Target, a YCII-related domain-containing protein from Actinomycetes: MASFIFIYRAGPDPIPPSRLAENREAWRAWNVALHEDYGIRTAHGKLVTSDGVTESDGQVRGASMVEFDSMEAALEVARRSPNLAFGGTVEVLQEY

Starting antibody Fv: VH: QVQLVQSGAEVKKPGASVKVSCKAFGYTFTRKGIHWVRQAPGQGLEWVGWIRPRDGKTNYAQKFQGRVTMTRDTSISTAYMELSRLRSDDTAVYYCARDGTFAHALDIWGQGTMVTVSS VL: DIQMTQSPSSVSASVGDRVTIACRASESIGEYVNWYQQRPGKAPQLLIYAANILQSGVPSRFSGSGSGTDFTLTINSLQPEDFATYYCQQFVRGIGTFGGGTKLEIK

Predicted complex (target, then binder):
Amino acid sequence: MASFIFIYRAGPDPIPPSRLAENREAWRAWNVALHEDYGIRTAHGKLVTSDGVTESDGQVRGASMVEFDSMEAALEVARRSPNLAFGGTVEVLQEY
Amino acid sequence: QVQLVQSGAEVKKPGASVKVSCKAFGYTFTRKGIHWVRQAPGQGLEWVGWIRPRDGKTNYAQKFQGRVTMTRDTSISTAYMELSRLRSDDTAVYYCARDGTFAHALDIWGQGTMVTVSS
Amino acid sequence: DIQMTQSPSSVSASVGDRVTIACRASESIGEYVNWYQQRPGKAPQLLIYAANILQSGVPSRFSGSGSGTDFTLTINSLQPEDFATYYCQQFVRGIGTFGGGTKLEIK
């Protein structure tokens, strides 16, 4: 059993208005299926560097903290993410 | 190794109560739900309910509302199911099962506890 | 509550046969169906979760498919150890239900 973070990034195109309800329902079902007490959706943020504070590029749109037996198991589940169906990506990071 | 170990068989009379225990080994007990599922002799699987060990939240199948209580003791990694006002059709093997990470799949099952209700 | 209807209730087959078992949900459950095998006198074991993902250690002759309300479990090239009872299950709204089971018997 290991801990993972799924990082959800937006795709290049906005979700069409005609698909917004479908997207909301897919994410609701995903969050239930993933047992997600620690998942978040993110808004626009700030980037902090040694030179100061600027606007985040907004690519990260959410994250989930999840447990799986292996990276292979985590990848099998990540392939089912609704974020992929709507043009985004899921980065799967294992706890060091 | 991950396992669920249940308490031993029980013989009860109609009207009594039974409390079955399910001790978890090999994983962090508070991170996974526990379901209870029963199987009457020669019959299929029937979902009774579940408990979230972190905070004790429960949901029960409607037919058991008012007769079943699910609890846990996180200090000894143990879940409990108590069924009251027993009747002969409550005779069954009662399983505990761990709610897995995805799709609420029941990935680890206890060995089962036979509860016999007879006069 | 979401009803899960399995068919057939039993099937007779020979070693080497291909067997398909169906499960229907009373309302859409997406892809969130799980399948279990129960050998006589044993606790159930998880075979397939989320419609088509094989549990670790499950032979590749088992496969699952479907979405929405209609799901199938397929066993390709049936083996002697596969004679058991099979159940589908869902838990999409916080209340779980099982199908009635399909008993797979040797012909």

The site centres on the target helix carrying Trp30 and Ala33, the following loop at His35, and a second helix carrying Val77 and Arg80, with Met1 and Glu67 alongside. Antibody residues are marked HC (heavy chain) or LC (light chain), and unmarked residues are the target's. Numbering is sequential along each chain. All structures and binding effects are computed predictions, with no experimental measurement behind them.

The first candidate is HC F102W, in CDR-H3, where the phenylalanine rests against Trp30, Ala33, Leu34 and Val77. This variant is predicted to bind worse than the starting design. It has no reliable pose, but the indole may be too bulky for this hydrophobic patch.

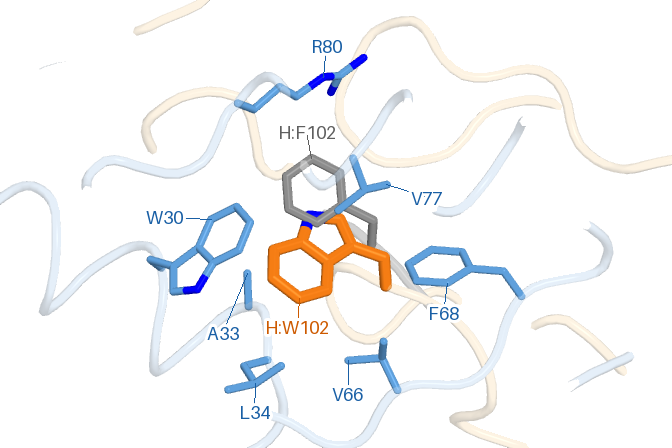
HC F102W near Trp30, Leu34 and Val77, with the old side chain gray, the new one orange and target residues blue. Throughout, dashed lines are the polar contacts of just the one model drawn; only those that persist from model to model count as bonds in the text.

HC F102S replaces the same ring, and LC Y32D replaces a CDR-L1 tyrosine lying on Ala29 and Ala33. With both applied, predicted binding is greatly reduced. No dependable pose emerges. Small polar groups probably cover the nonpolar helix face poorly, though neither mutation is isolated.

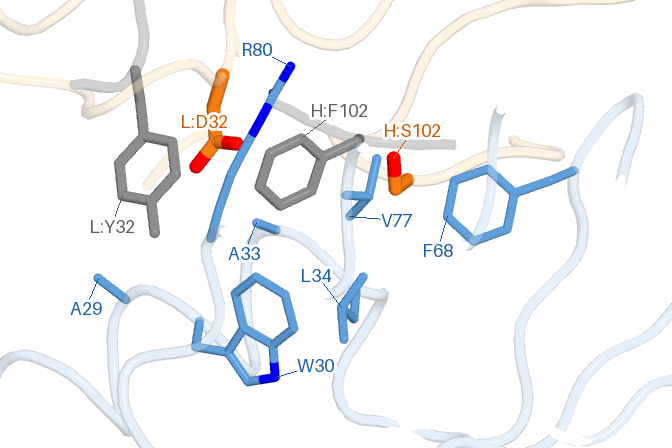
HC F102S and LC Y32D with Ala29, Trp30 and Ala33.

HC R54Y changes a CDR-H2 arginine that has no lasting target contact. It is likely a wash for predicted binding. The tyrosine finds no steady partner either, which may explain the tolerance, although HC Arg52 gains a salt bridge to Asp37.

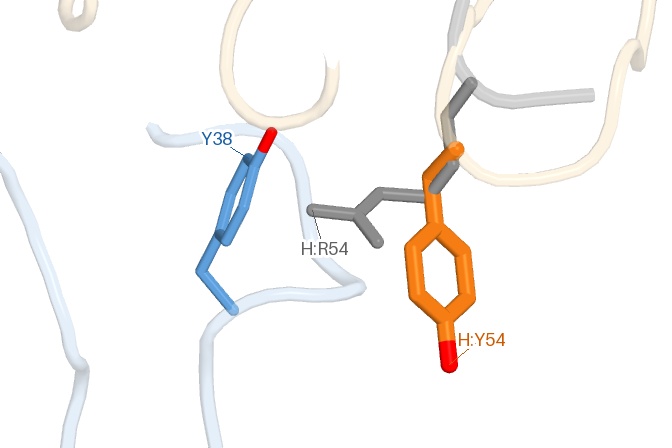
HC R54Y with Tyr38.

HC R31H alters a CDR-H1 arginine salt-bridged to Glu67, while HC F102V shrinks the residue on the Trp30 patch. This candidate is predicted to bind far worse. Its placement is uncertain, but mostly neutral histidine would weaken the charge pair, and valine would cover less of the patch. Either could be responsible.

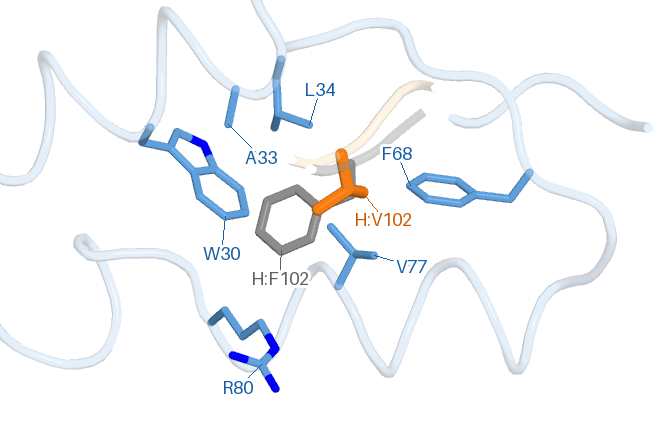
HC F102V with Trp30, Leu34 and Val77.

HC K32R changes a CDR-H1 lysine lying against Met1, and LC I53L a CDR-L2 isoleucine against Glu76 and Arg80. With these applied, modelled binding is enhanced, and this candidate replaces the start as the current lead. The arginine only grazes Met1, and the leucine keeps the same partners. Elsewhere, HC Arg52 pairs with Asp37, HC Thr101 meets Glu67 and the LC Val92 backbone bonds to Arg28, while HC Asp99 loses its hydrogen bond to His35. The benefit may be indirect and cannot be assigned to either mutation.

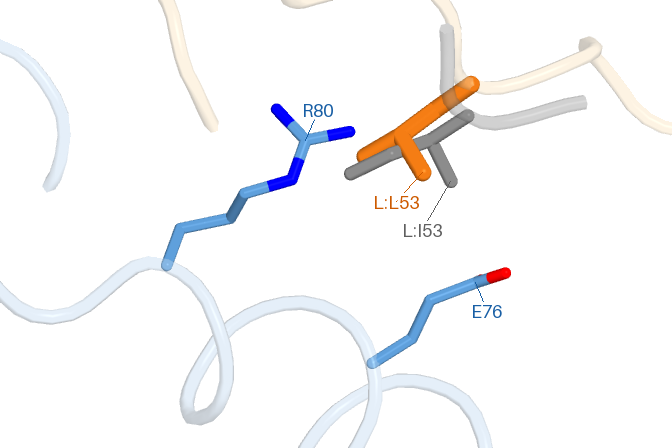
LC I53L with Glu76 and Arg80.

LC Y32D again removes the ring on Ala29 and Ala33, now with LC Y49F at a framework position lacking stable target contact. The pair is likely a large setback for predicted binding, and no trustworthy pose results. Both candidates containing LC Y32D fare badly, suggesting that a carboxylate is a poor match for these alanines.

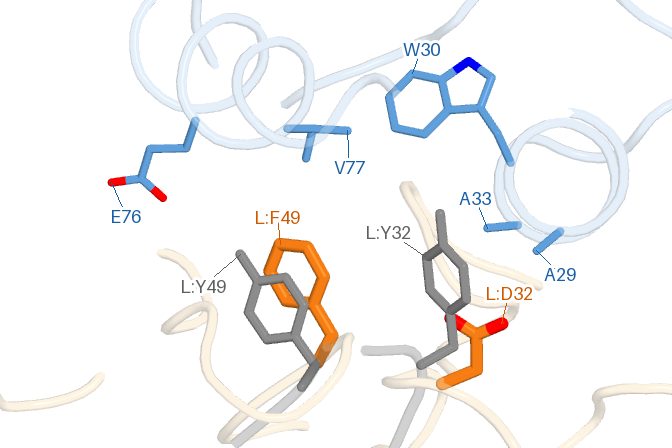
LC Y32D and LC Y49F with Ala29, Ala33 and Glu76.

HC D99L and HC A103F change CDR-H3, where the aspartate touches His35 and the alanine bonds to Ala33, backbone to backbone. This variant is expected to bind far worse than the current lead. Its contacts cannot be modelled reliably, so crowding of the loop is only a possible explanation.

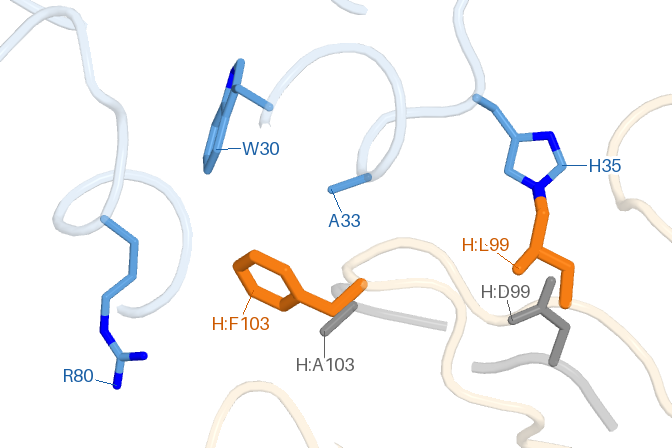
HC D99L and HC A103F with Trp30, Ala33 and His35.

HC A103L changes that same alanine, alongside LC V92W in CDR-L3, where the backbone bonds to Arg28. With both applied, predicted binding is maintained. The backbone bonds survive, the leucine leans on Ala33, and the tryptophan covers Ala29 and hydrogen-bonds to Glu25. Salt bridges to Glu67 and Glu36 also appear, while HC Arg54 loses a hydrogen bond to Tyr38. The added contacts bring no clear advantage, and the pair is not kept.

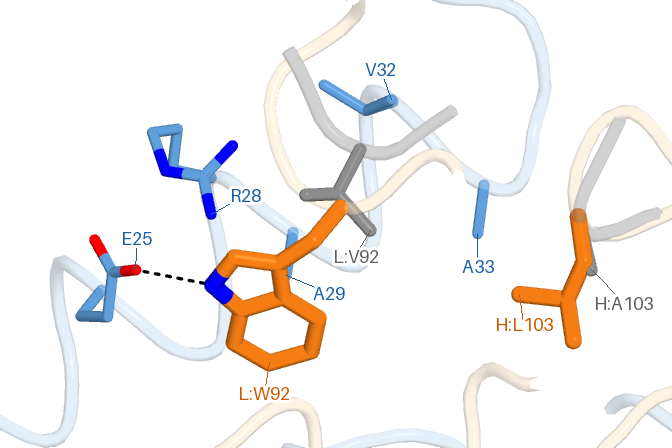
HC A103L and LC V92W with Glu25, Arg28, Ala29 and Ala33.

LC R93W replaces a CDR-L3 arginine that pairs with Glu25 but sits near the like-charged Arg28. It is likely a setback for computed binding. Tryptophan lies across Arg28, Ala29 and Val32, yet this apparently does not repay the lost salt bridge and the contacts lost elsewhere with Arg28, Tyr38 and Phe68.

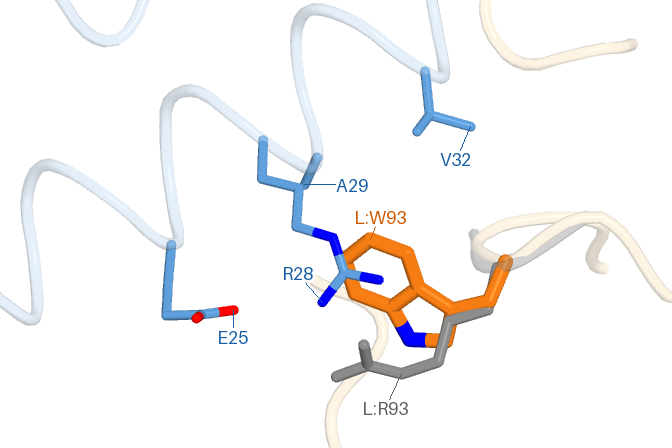
LC R93W with Glu25, Arg28, Ala29 and Val32.

LC G30Y adds a side chain at a CDR-L1 position with no persistent target contact. This variant is predicted to bind better and becomes the current lead. The tyrosine covers Ala26 and Ala29, whose small side chains plausibly let a flat ring lie close to the helix. LC Tyr32 now reaches Trp30, LC Phe91 reaches Val32, and HC Phe102 reaches Arg80. This packing seems to outweigh lost polar contacts, including the LC Glu31 salt bridge to Arg80.

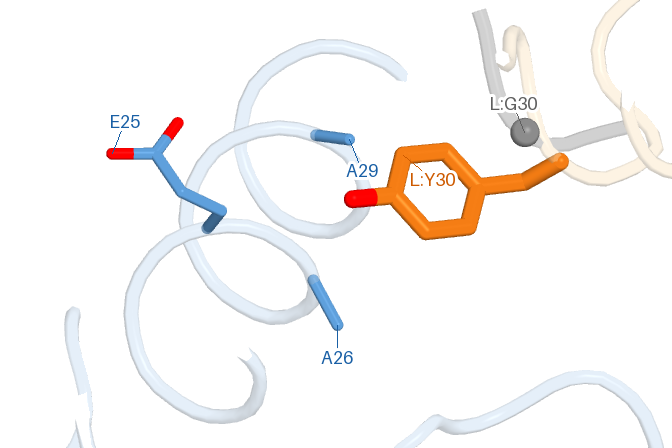
LC G30Y with Glu25, Ala26 and Ala29.

HC D99S shortens the residue against His35, and LC L53I restores isoleucine where leucine touches Arg80. With these applied, predicted binding is enhanced, and both pass into the current lead. The serine only brushes His35, the isoleucine contacts Glu76 and Arg80, and HC Lys57 pairs with Glu36. Removing a negative charge near the acidic Glu36 and Asp37 may help, but the two mutations are not separated.

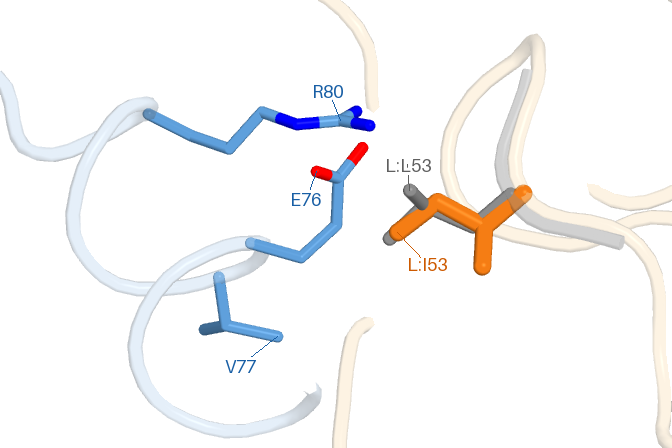
LC L53I with Glu76, Val77 and Arg80.

HC F102L replaces the ring now touching Trp30, Ala33, Leu34, Val77 and Arg80. The prediction is a setback. Leucine keeps most of these partners but misses Leu34, and the HC Lys57 salt bridge disappears. Hydrophobicity alone seems insufficient without the ring's reach.

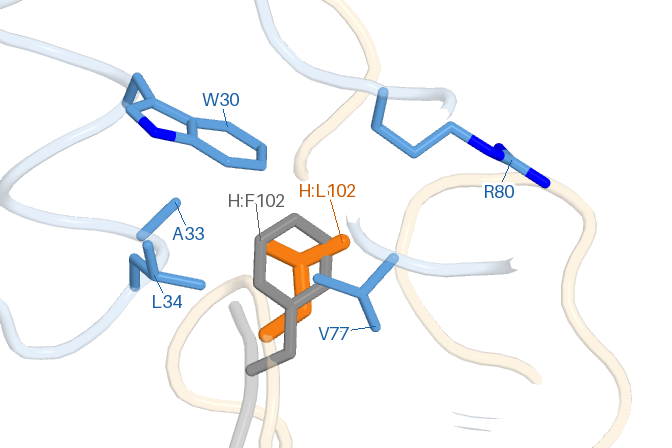
HC F102L with Trp30, Leu34 and Val77.

LC V92N changes a valine that only skims Ala29 and Val32. This variant is predicted to bind about the same. The asparagine backbone bonds to Arg28, and LC Arg93 settles against that residue. Since tryptophan is also tolerated in a pair, the side chain here probably matters little.

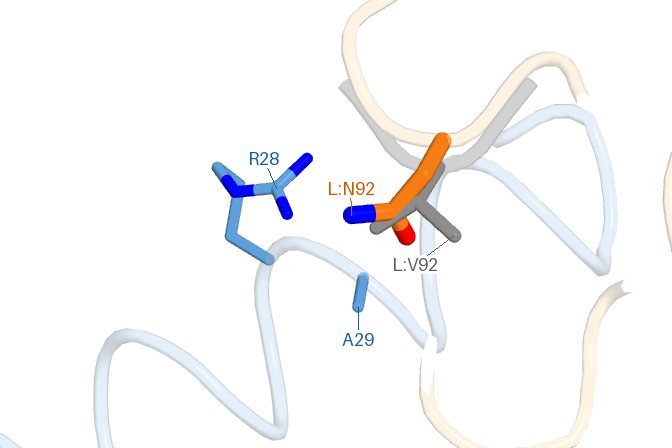
LC V92N with Arg28 and Ala29.

HC R54H replaces an arginine now salt-bridged to Asp37, and LC Y30I the ring over Ala26 and Ala29. With both applied, modelled binding is reduced. Histidine scarcely reaches Asp37 and Tyr38, isoleucine makes only slight contact with the alanines, and LC Tyr32 leaves Trp30. Lost charge pairing and thinner packing could each contribute.

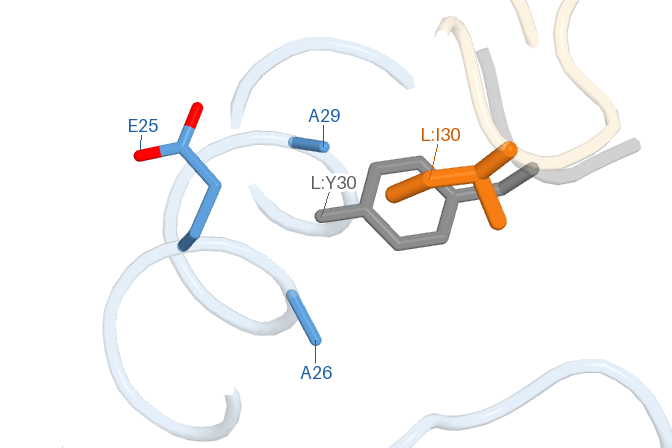
LC Y30I with Glu25, Ala26 and Ala29.

LC Y30E alone replaces the tyrosine on those alanines. It is likely a setback for predicted binding. Glutamate retains only Ala26, and LC Tyr32 again leaves Trp30. As with isoleucine, reduced coverage of the helix is a plausible cause, perhaps compounded by repulsion from Glu25.

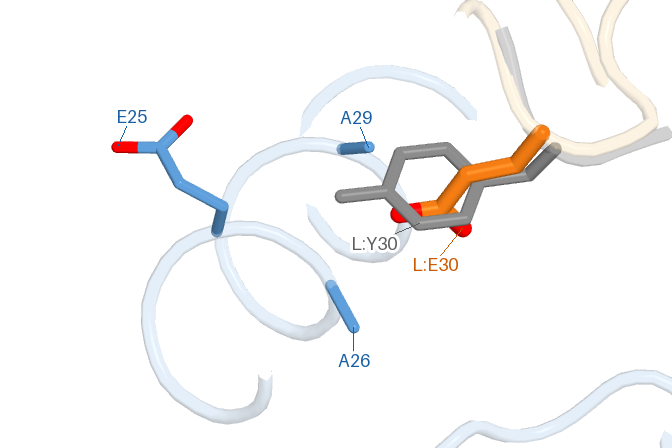
LC Y30E with Glu25, Ala26 and Ala29.

HC T101V changes a CDR-H3 threonine against Met1 and Phe68, and LC N52S a CDR-L2 asparagine hydrogen-bonded to Arg80. This candidate is expected to bind about the same. Both new residues keep those contacts, and LC Ala50 adds packing against Arg80. Valine presumably mimics threonine's shape, while serine's hydroxyl can stand in for the amide.

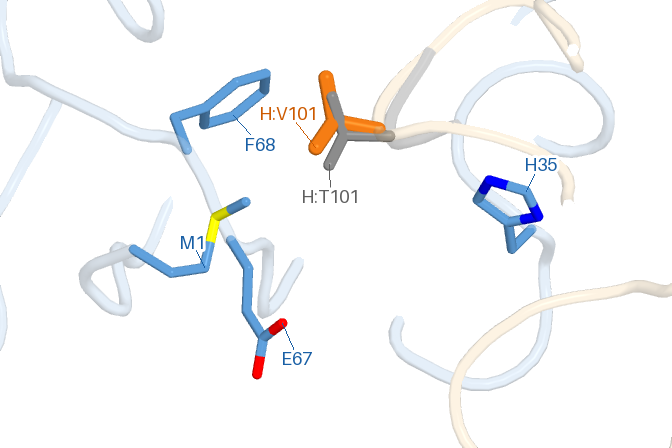
HC T101V with Met1, His35 and Phe68.

HC R52G removes a CDR-H2 side chain salt-bridged to Asp37, and HC A103H enlarges the alanine whose backbone bonds to Ala33. With these applied, predicted binding is sharply reduced. Glycine makes no lasting contact and HC Lys57 loses Glu36, although histidine keeps the backbone bond and rests on Ala33, and new polar contacts form with Tyr38 and Glu67. Losing hold of the acidic loop is a likely cause, but the histidine may also carry a cost.

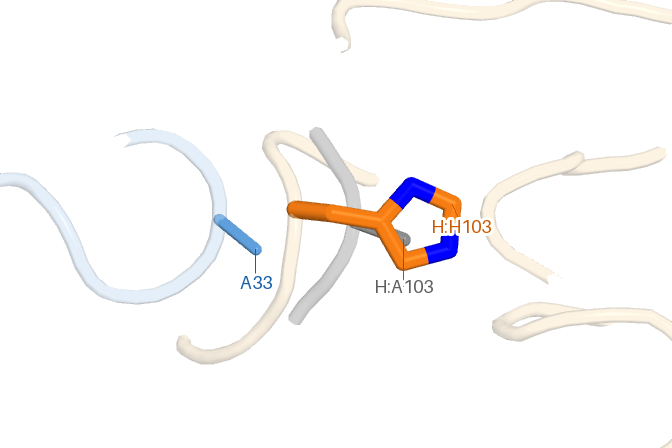
HC A103H with Ala33.

HC F102Y adds a hydroxyl to the ring on the Trp30 patch, and LC G94L replaces a CDR-L3 glycine that hardly reaches Val32. The pair is likely a wash for predicted binding. Tyrosine keeps all the phenylalanine's partners and leucine rests on Val32, while LC Tyr32 loses Trp30. The patch appears to accept either six-membered ring, although opposing effects could be cancelling.

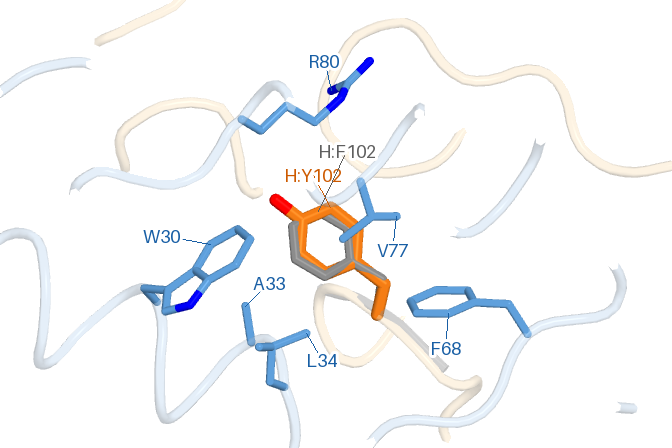
HC F102Y with Trp30, Leu34, Val77 and Arg80.

The best design overall is the lead produced by HC D99S with LC L53I, and it is predicted to bind far better than the start, with a confidently modelled interface. Its net mutations are HC K32R, HC D99S and LC G30Y, since LC position 53 is back to isoleucine.

Final sequence: VH: QVQLVQSGAEVKKPGASVKVSCKAFGYTFTRRGIHWVRQAPGQGLEWVGWIRPRDGKTNYAQKFQGRVTMTRDTSISTAYMELSRLRSDDTAVYYCARSGTFAHALDIWGQGTMVTVSS VL: DIQMTQSPSSVSASVGDRVTIACRASESIYEYVNWYQQRPGKAPQLLIYAANILQSGVPSRFSGSGSGTDFTLTINSLQPEDFATYYCQQFVRGIGTFGGGTKLEIK

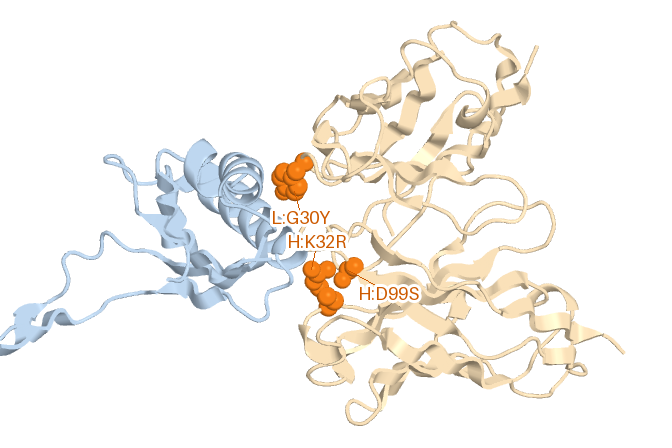
The final complex, with the target pale blue, the antibody pale orange and side chains that differ from the start as orange spheres.

The predictions favor aromatic cover for this target's nonpolar helix face: phenylalanine, or possibly tyrosine, at HC 102 against Trp30, Leu34 and Val77, with LC Tyr30 and LC Tyr32 over Ala26, Ala29 and Ala33. CDR-H3 adds hydrogen bonds from HC Gly100, HC Ala103 and HC His104 to His35, Ala33 and Val32 respectively.

Around this core, they favor complementary charge. HC Arg52 and HC Arg54 meet Asp37, HC Lys57 meets Glu36, HC Arg31 meets Glu67, and LC Glu31 again pairs with Arg80 in the final model. A small neutral residue appears suitable at HC 99, while LC 92 tolerates variety and HC 101 and LC 52 accept conservative swaps.

They disfavor tryptophan or non-aromatic residues at HC 102, acidic replacements for the CDR-L1 tyrosines, and tryptophan in place of LC Arg93. On the evidence of paired mutations only, they also argue against removing the salt-bridging HC arginines or placing a ring at HC 103.